Side-chain recognition between a minibinder and a bacterial FMN reductase-like protein

The target was a bacterial NADPH-dependent FMN reductase-like domain-containing protein, and the sequence used may represent a single domain of it. Its site combined a largely nonpolar helical surface with neighboring loops bearing both hydrophobic and charged side chains.

Target sequence: MNDTDSTSTSVVILSCSLNPTSRSHKLGVAAAAFLSARGVPVEVVDLADYNLPMCGGVESFDHPSVKALKAVIDRAAAILVAAPVYNYDLNAAAKNAMELTGASWKEKPVGFLCAAGGQASYMSPIGFANSLMFDFRCYIVPRFVYSTRDDFTEAGEPGPQITERVEQLVTTTLNLARALAWVREQPGT

Starting minibinder, 66 residues: SLAYYARLFGMIMGSEAIDKIFENEELREKTFELLRLMMKDDDSDENSNKILKAAEEVKDILEEMQ

Modelled complex:
Amino acid sequence: MNDTDSTSTSVVILSCSLNPTSRSHKLGVAAAAFLSARGVPVEVVDLADYNLPMCGGVESFDHPSVKALKAVIDRAAAILVAAPVYNYDLNAAAKNAMELTGASWKEKPVGFLCAAGGQASYMSPIGFANSLMFDFRCYIVPRFVYSTRDDFTEAGEPGPQITERVEQLVTTTLNLARALAWVREQPGT
Amino acid sequence: SLAYYARLFGMIMGSEAIDKIFENEELREKTFELLRLMMKDDDSDENSNKILKAAEEVKDILEEMQ
């Protein structure tokens, strides 16, 4: 096991689209670049590479890919969920990953990097966030990054306005993770 | 429920404050107090009211800072 500094604040980015040309994946990559440039340990998890089973019986929770994903989430101080919006909700792969790994999310800050077809779905992460808040007591960063096609350049890269929103979200999420770590280390709580 | 409202309000105020805690010592102290209360695995009305009070104090300081 690579036993890195247990006191370091690290971030996992869950790229939840199964489509390799996903706009939400590009938001996740931008977040990772921002964190890396600042020396923050970051892991990008592409769910397309994990071959997760559908959550069902106990055998699904024992699957090696689920155990591997749990380990990644367990060691992270904060989670960024990069996901497409389908049917006014995050995609099915994101929900499945949460169901399979649930306890690993406990008490962590979570920020959202979403890509959708239009502005009508901008509140789509709220159901997913609500589940995280009540089931796992996650600290939801409320200024969700919600993007549409117009937020991306002709080359398919995030434009300057959405990039600024990503950087703001990442900064707030990281600050919250560091504050929570500090509070956990104080006596008498 | 009261616990739901308290945690939602606490998250909003904590997130609004966390990027400004270097600018104001009182804000920093109250923000950490708020976070400490929210970390408790305690959904009682008593703890929920403590969270709400702490969140309101954070809000008041933020408003004074403009």

On the target, the site centered on a loop running from Arg137 to Arg143 and a helical stretch from Thr171 to Arg184. The binder approached it with its first two helices and their adjoining loops. Each variant was made from the best design up to that point, called the parent sequence. None of these binders was made or assayed, so all structures and outcomes were computed rather than measured.

The first mutation, D19N, replaced a binder loop aspartate that hydrogen-bonded to the target's Thr172 and Asn175 and rested against the threonine. The change was computed to be favorable. Asn19 kept both hydrogen bonds, while binder Met11 and Ser15 gained backbone hydrogen bonds with target Tyr139 and binder Ile18 reached target Leu176. Some packing by the binder's Leu35 and Met39 was lost. A neutral amide probably suited these uncharged partners because it costs less to remove from water than a carboxylate does. D19N was carried forward.

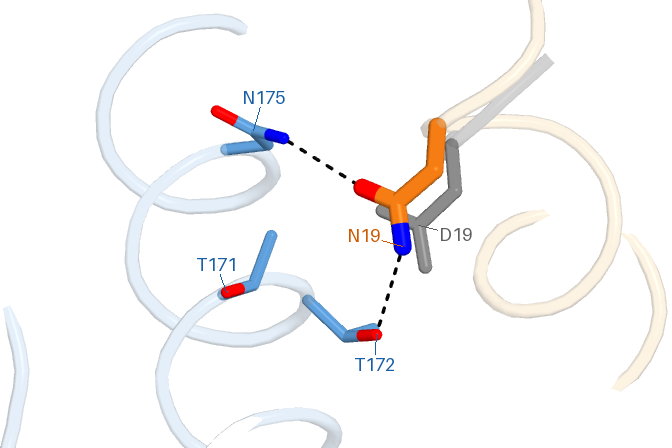
D19N is shown with the old side chain in gray, the new one in orange, and target Thr171, Thr172 and Asn175 in blue. In every panel, a dashed line is a polar contact in that particular model; the text counts only contacts that most of the models share.

In the binder's first helix, S15T altered a serine that lay against target Pro142 and shared a backbone hydrogen bond with Tyr139. Predicted binding was much weaker, and the binder could not be placed reliably on the target. Threonine retains the hydroxyl but adds a methyl branch near the backbone, which may have crowded this close approach or strained the helix.

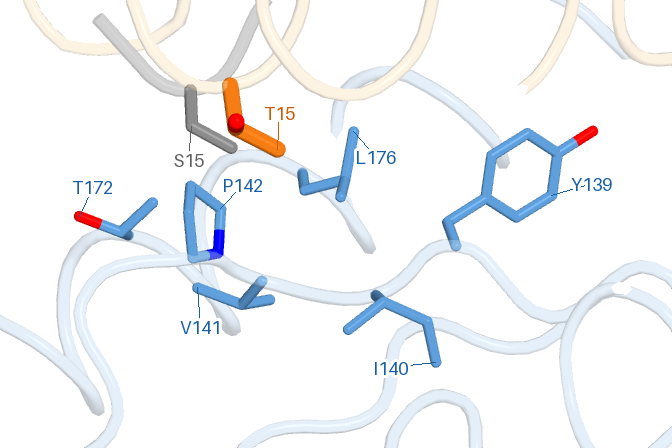
S15T is shown with target residues Tyr139 to Pro142, Thr172 and Leu176.

S15F put an aromatic ring in place of the same serine, beside the target's Tyr139 and Pro142. By the model, this variant was far less likely to bind. No dependable arrangement of the complex emerged. Together with the threonine result, this suggested that there was little spare room where the helix met the target loop.

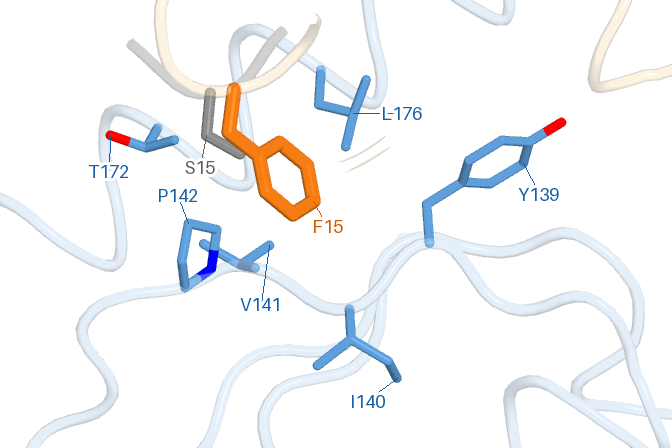
S15F appears alongside the target's Tyr139 to Pro142, Thr172 and Leu176.

One position earlier, G14N added a side chain to a binder glycine that only grazed target Tyr139 and Leu176. The mutation was predicted to be severely damaging, and it left the binding geometry uncertain. Glycine may have allowed the helix to sit close to its neighbors, so its sparse contacts need not have indicated free space.

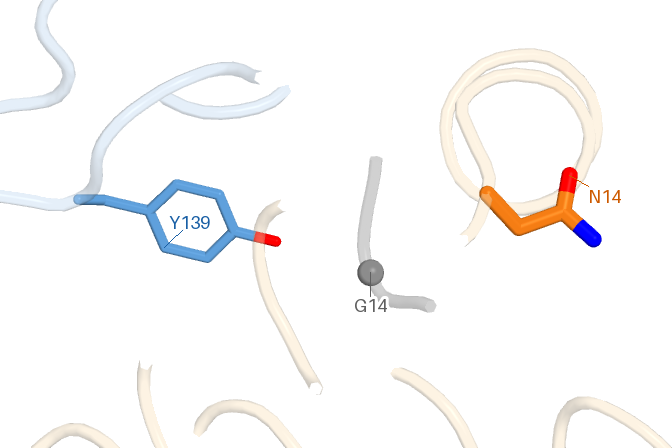
The G14N variant is overlaid on the parent's pose near target Tyr139.

L35F and R36A were introduced together in the binder's second helix, where Leu35 touched target Tyr139 and Leu180, and Arg36 lay along Val183 and Thr189. The pair was predicted to destabilize the complex greatly. No trustworthy contacts could be assigned. The ring might have been too bulky, or the alanine might have removed useful packing, but the two effects could not be separated.

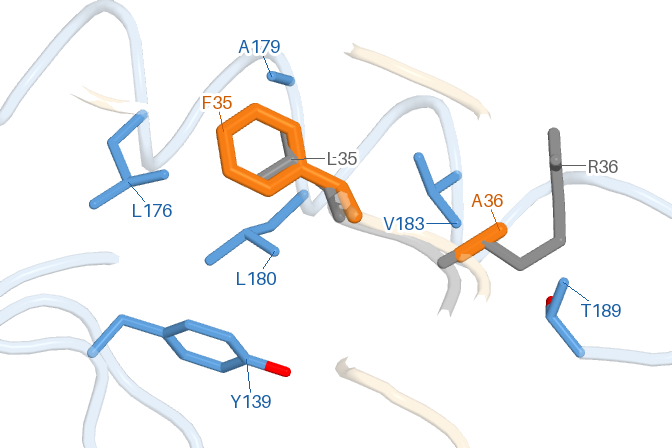
L35F and R36A are drawn with target Tyr139, Leu176, Ala179, Leu180, Val183 and Thr189.

Another variant combined M11I and D41W. Binder Met11, in the first helix, contacted target Met133, Tyr139 and Ile140 and had a backbone hydrogen bond with the tyrosine, while binder Asp41, in a loop, formed a salt bridge with target Arg137. Predicted binding was stronger. Ile11 settled against the target's Tyr139 and Leu176, and Trp41 spread across Glu107, Arg137 and Tyr139, hydrogen-bonding to the last. Binder Met39 regained target Val183 and Arg184, although binder Ser15 and Leu35 lost their links to Tyr139. The broad indole plausibly buried enough surface to repay the lost salt bridge, but the gain could be credited only to the pair. Both mutations entered the parent sequence.

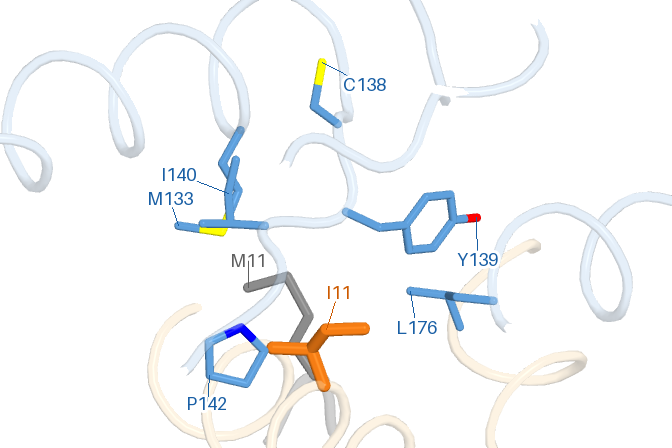
M11I is shown among target Met133, Cys138, Tyr139, Ile140, Pro142 and Leu176.

N19L exchanged the binder amide that hydrogen-bonded to target Thr172 and Asn175 for a hydrocarbon of similar size. This was computed to be highly unfavorable, and the model found no convincing way to seat the binder. A leucine side chain can neither donate nor accept a hydrogen bond, so shape alone appeared insufficient here.

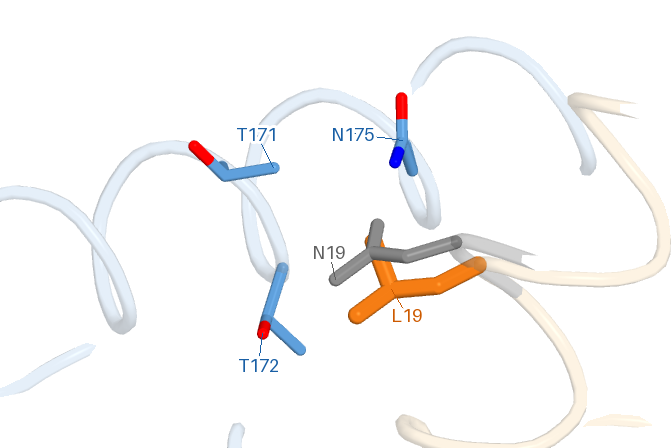
N19L is pictured beside target Thr171, Thr172 and Asn175.

W41L replaced the binder tryptophan that covered target Glu107, Arg137 and Tyr139. The variant was less likely to bind, by the model. Leu41 touched only Arg137, and the hydrogen bond to Tyr139 disappeared. Binder Arg7 now leaned on target Arg137 and hydrogen-bonded to its backbone, bringing two positive charges together. The comparison implied that the indole offered reach and polar bonding that a smaller hydrophobic group could not supply.

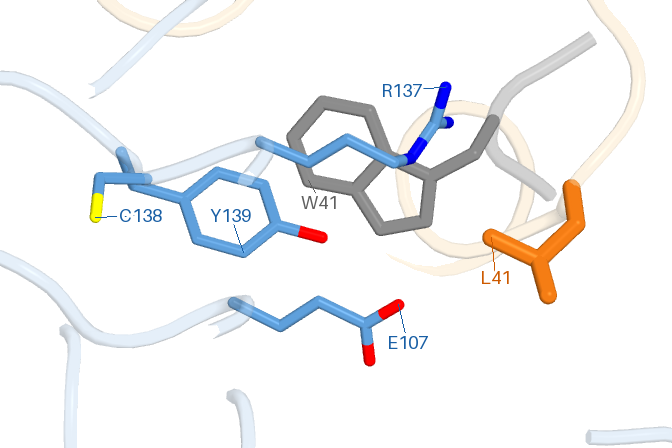
W41L is shown with target Glu107, Arg137, Cys138 and Tyr139.

S15W and F22I changed the binder serine next to target Pro142 and a binder loop phenylalanine that contacted target Met1. Together they were predicted to be very damaging. The position of the binder became unreliable. Crowding by tryptophan would agree with the other substitutions of Ser15, although a contribution from F22I could not be excluded.

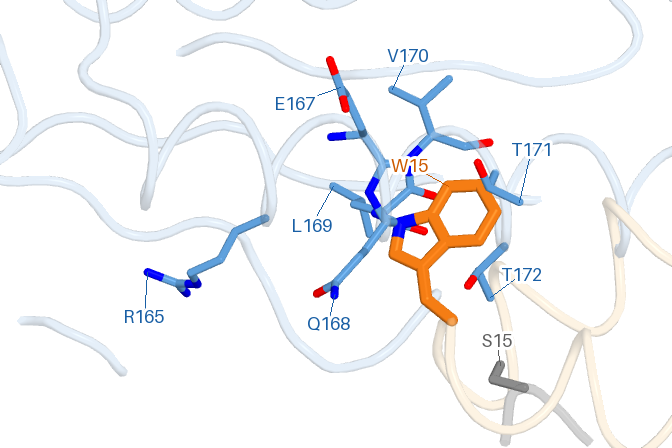
S15W is shown with the variant superimposed on the parent's pose, near target Arg165 and Glu167 to Thr172.

R7L was paired with M39K. In the binder's first helix, Arg7 made only glancing contact with target Met133, whereas Met39 in the second nestled among target Leu180, Val183 and Arg184. Predicted binding fell sharply, with no well-defined complex to inspect. Placing a lysine charge against nonpolar residues and near an arginine was a plausible cause, but neither mutation was examined alone.

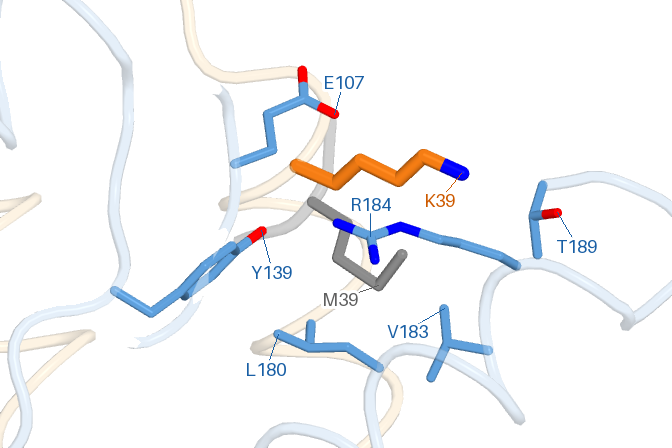
M39K appears with target Glu107, Tyr139, Leu180, Val183, Arg184 and Thr189.

E16D removed one methylene from a glutamate in the binder's first helix that formed a salt bridge with target Arg143. The mutation was predicted to stabilize the complex. Asp16 made the same salt bridge, so the contacts did not explain the gain, though a shorter side chain might give up less freedom on pairing. E16D was retained in the parent sequence.

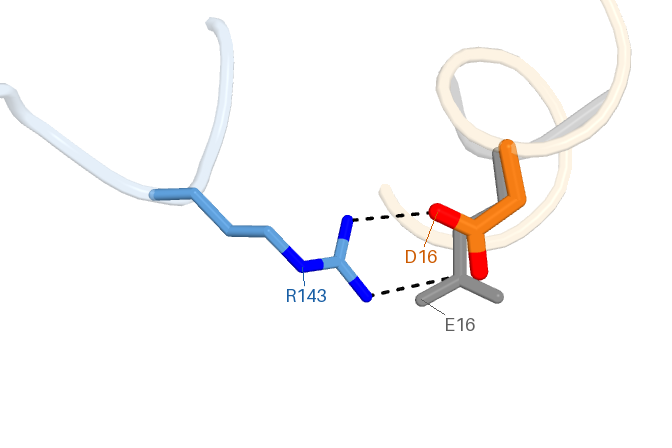
E16D is drawn with target Arg143.

Y4F deleted the hydroxyl of a binder tyrosine in the first helix that hydrogen-bonded to target Asn130 and lay against Met133 and Phe134. It was predicted to be tolerated, with binding about unchanged. Phe4 lost the hydrogen bond but preserved both nonpolar contacts, suggesting that the ring did most of the work. The parent sequence kept its tyrosine.

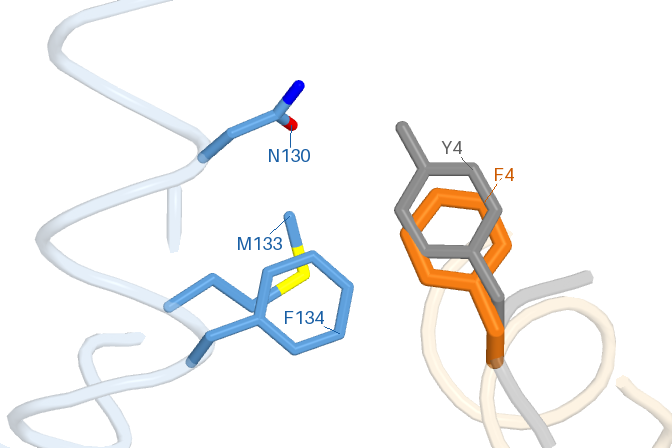
Y4F is shown beside target Asn130, Met133 and Phe134.

N19S substituted a small hydroxyl side chain for the binder asparagine bridging target Thr172 and Asn175. The computed effect was strongly unfavorable. Ser19 made neither hydrogen bond and scarcely reached Asn175, while binder Ile18 parted from target Leu176. The position seemed to need both polarity and length, which asparagine and the original aspartate combined but leucine and serine did not.

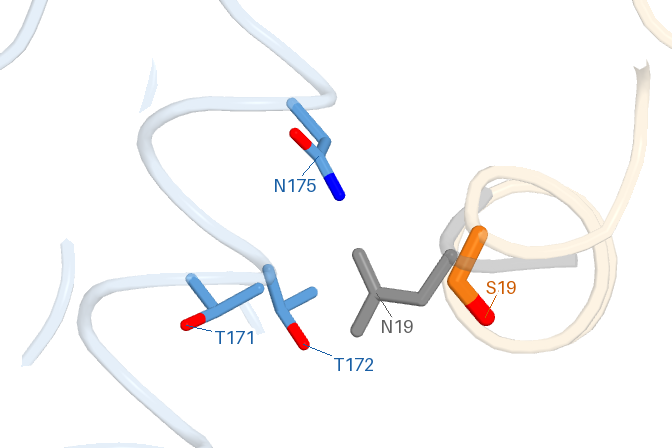
N19S appears next to target Thr171, Thr172 and Asn175.

With W41N, a small amide took the place of the binder indole lying over target Glu107, Arg137 and Tyr139. Predicted binding was weaker. Asn41 merely brushed Arg137, which instead formed a salt bridge with binder Asp43 and met the like-charged binder Arg7. Binder Ile12 also lost contact with target Pro142. Since both a polar and a nonpolar replacement fell short, the size of the ring probably mattered.

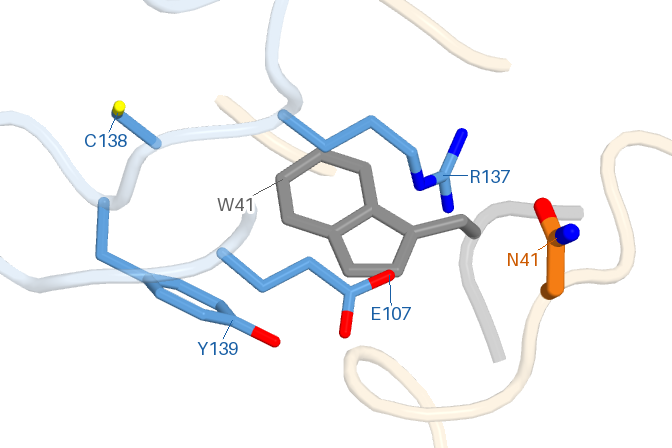
W41N is pictured with target Glu107, Arg137, Cys138 and Tyr139.

D16H placed an imidazole where the binder's aspartate paired with target Arg143. By the model, the variant was much less likely to bind. His16 had no persistent contact with the target, presumably because a mostly neutral ring could not replace the attraction between opposite charges.

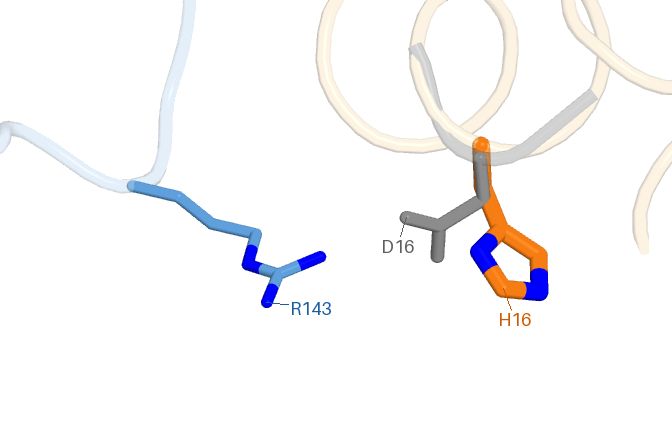
D16H is shown with target Arg143.

D16L gave an aliphatic side chain to the same binder position, the salt-bridge partner of target Arg143. It was predicted to destabilize the complex severely. Leu16 found no lasting partner, and binder Trp41 lost its contact with target Glu107. Removal of the charge pair, with no packing gained in return, was the likely cause.

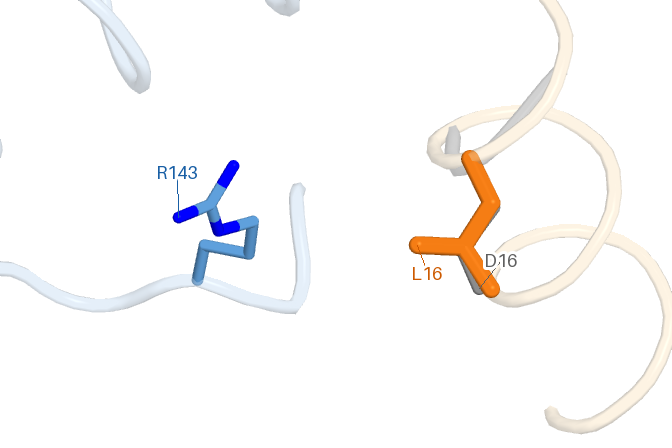
D16L is drawn together with target Arg143.

In the binder's second helix, F32I replaced a ring that rested on target Ala179, Trp182 and Val183. Predicted binding was far weaker, and no bound orientation could be assigned with confidence. Although hydrophobic, isoleucine is smaller and branches near the backbone, so it probably could not cover this patch as the flat ring did.

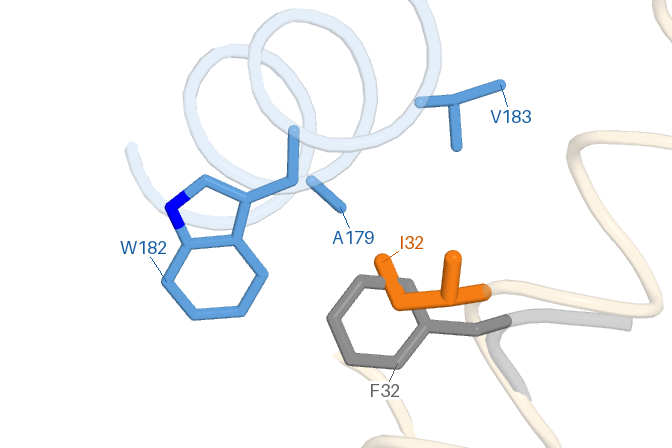
F32I is shown near target Ala179, Trp182 and Val183.

D16Y introduced a phenol in place of the binder carboxylate that paired with target Arg143. The mutation was computed to be unfavorable, though less so than histidine or leucine. Tyr16 kept only marginal contact with the arginine, and binder Ile12 no longer lay against target Pro142. That residual contact may have softened the loss of the salt bridge without making up for it.

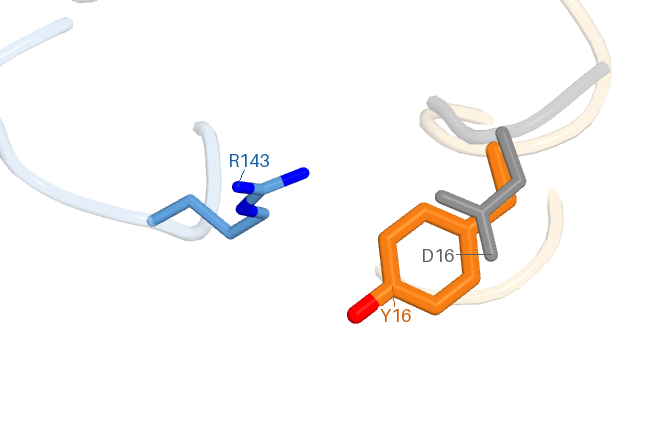
D16Y appears beside target Arg143.

The best design overall carried M11I, E16D, D19N and D41W. Its predicted binding was far stronger than that of the starting design, and its interface was modelled with confidence.

Final sequence: SLAYYARLFGIIMGSDAINKIFENEELREKTFELLRLMMKWDDSDENSNKILKAAEEVKDILEEMQ

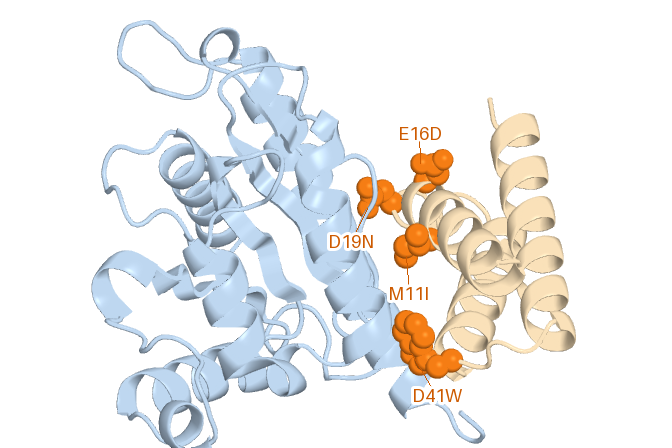
The whole final complex is shown with the target in pale blue, the binder in pale orange, and the side chains that differ from the start as orange spheres.

For this target, the predictions favored a broad hydrophobic interface supported by closely matched polar contacts. At binder position 16 they favored an acid facing target Arg143, preferably aspartate, and at position 19 an asparagine able to reach both Thr172 and Asn175. Large aromatic groups were preferred at position 32, where phenylalanine covered the target's Ala179, Trp182 and Val183, and at position 41, where tryptophan spanned Glu107, Arg137 and Tyr139. Either tyrosine or phenylalanine served at position 4. The binder's Ile11, Ile12, Ile18, Leu35, Arg36, Met38 and Met39 supplied further packing, although their individual contributions were not isolated.

The predictions argued against enlarging the binder's Gly14 or Ser15, removing the charge at position 16, putting a shorter or nonpolar side chain at 19, or shrinking the rings at 32 and 41. They also disfavored L35F with R36A, S15W with F22I, and R7L with M39K, each judged only as a pair.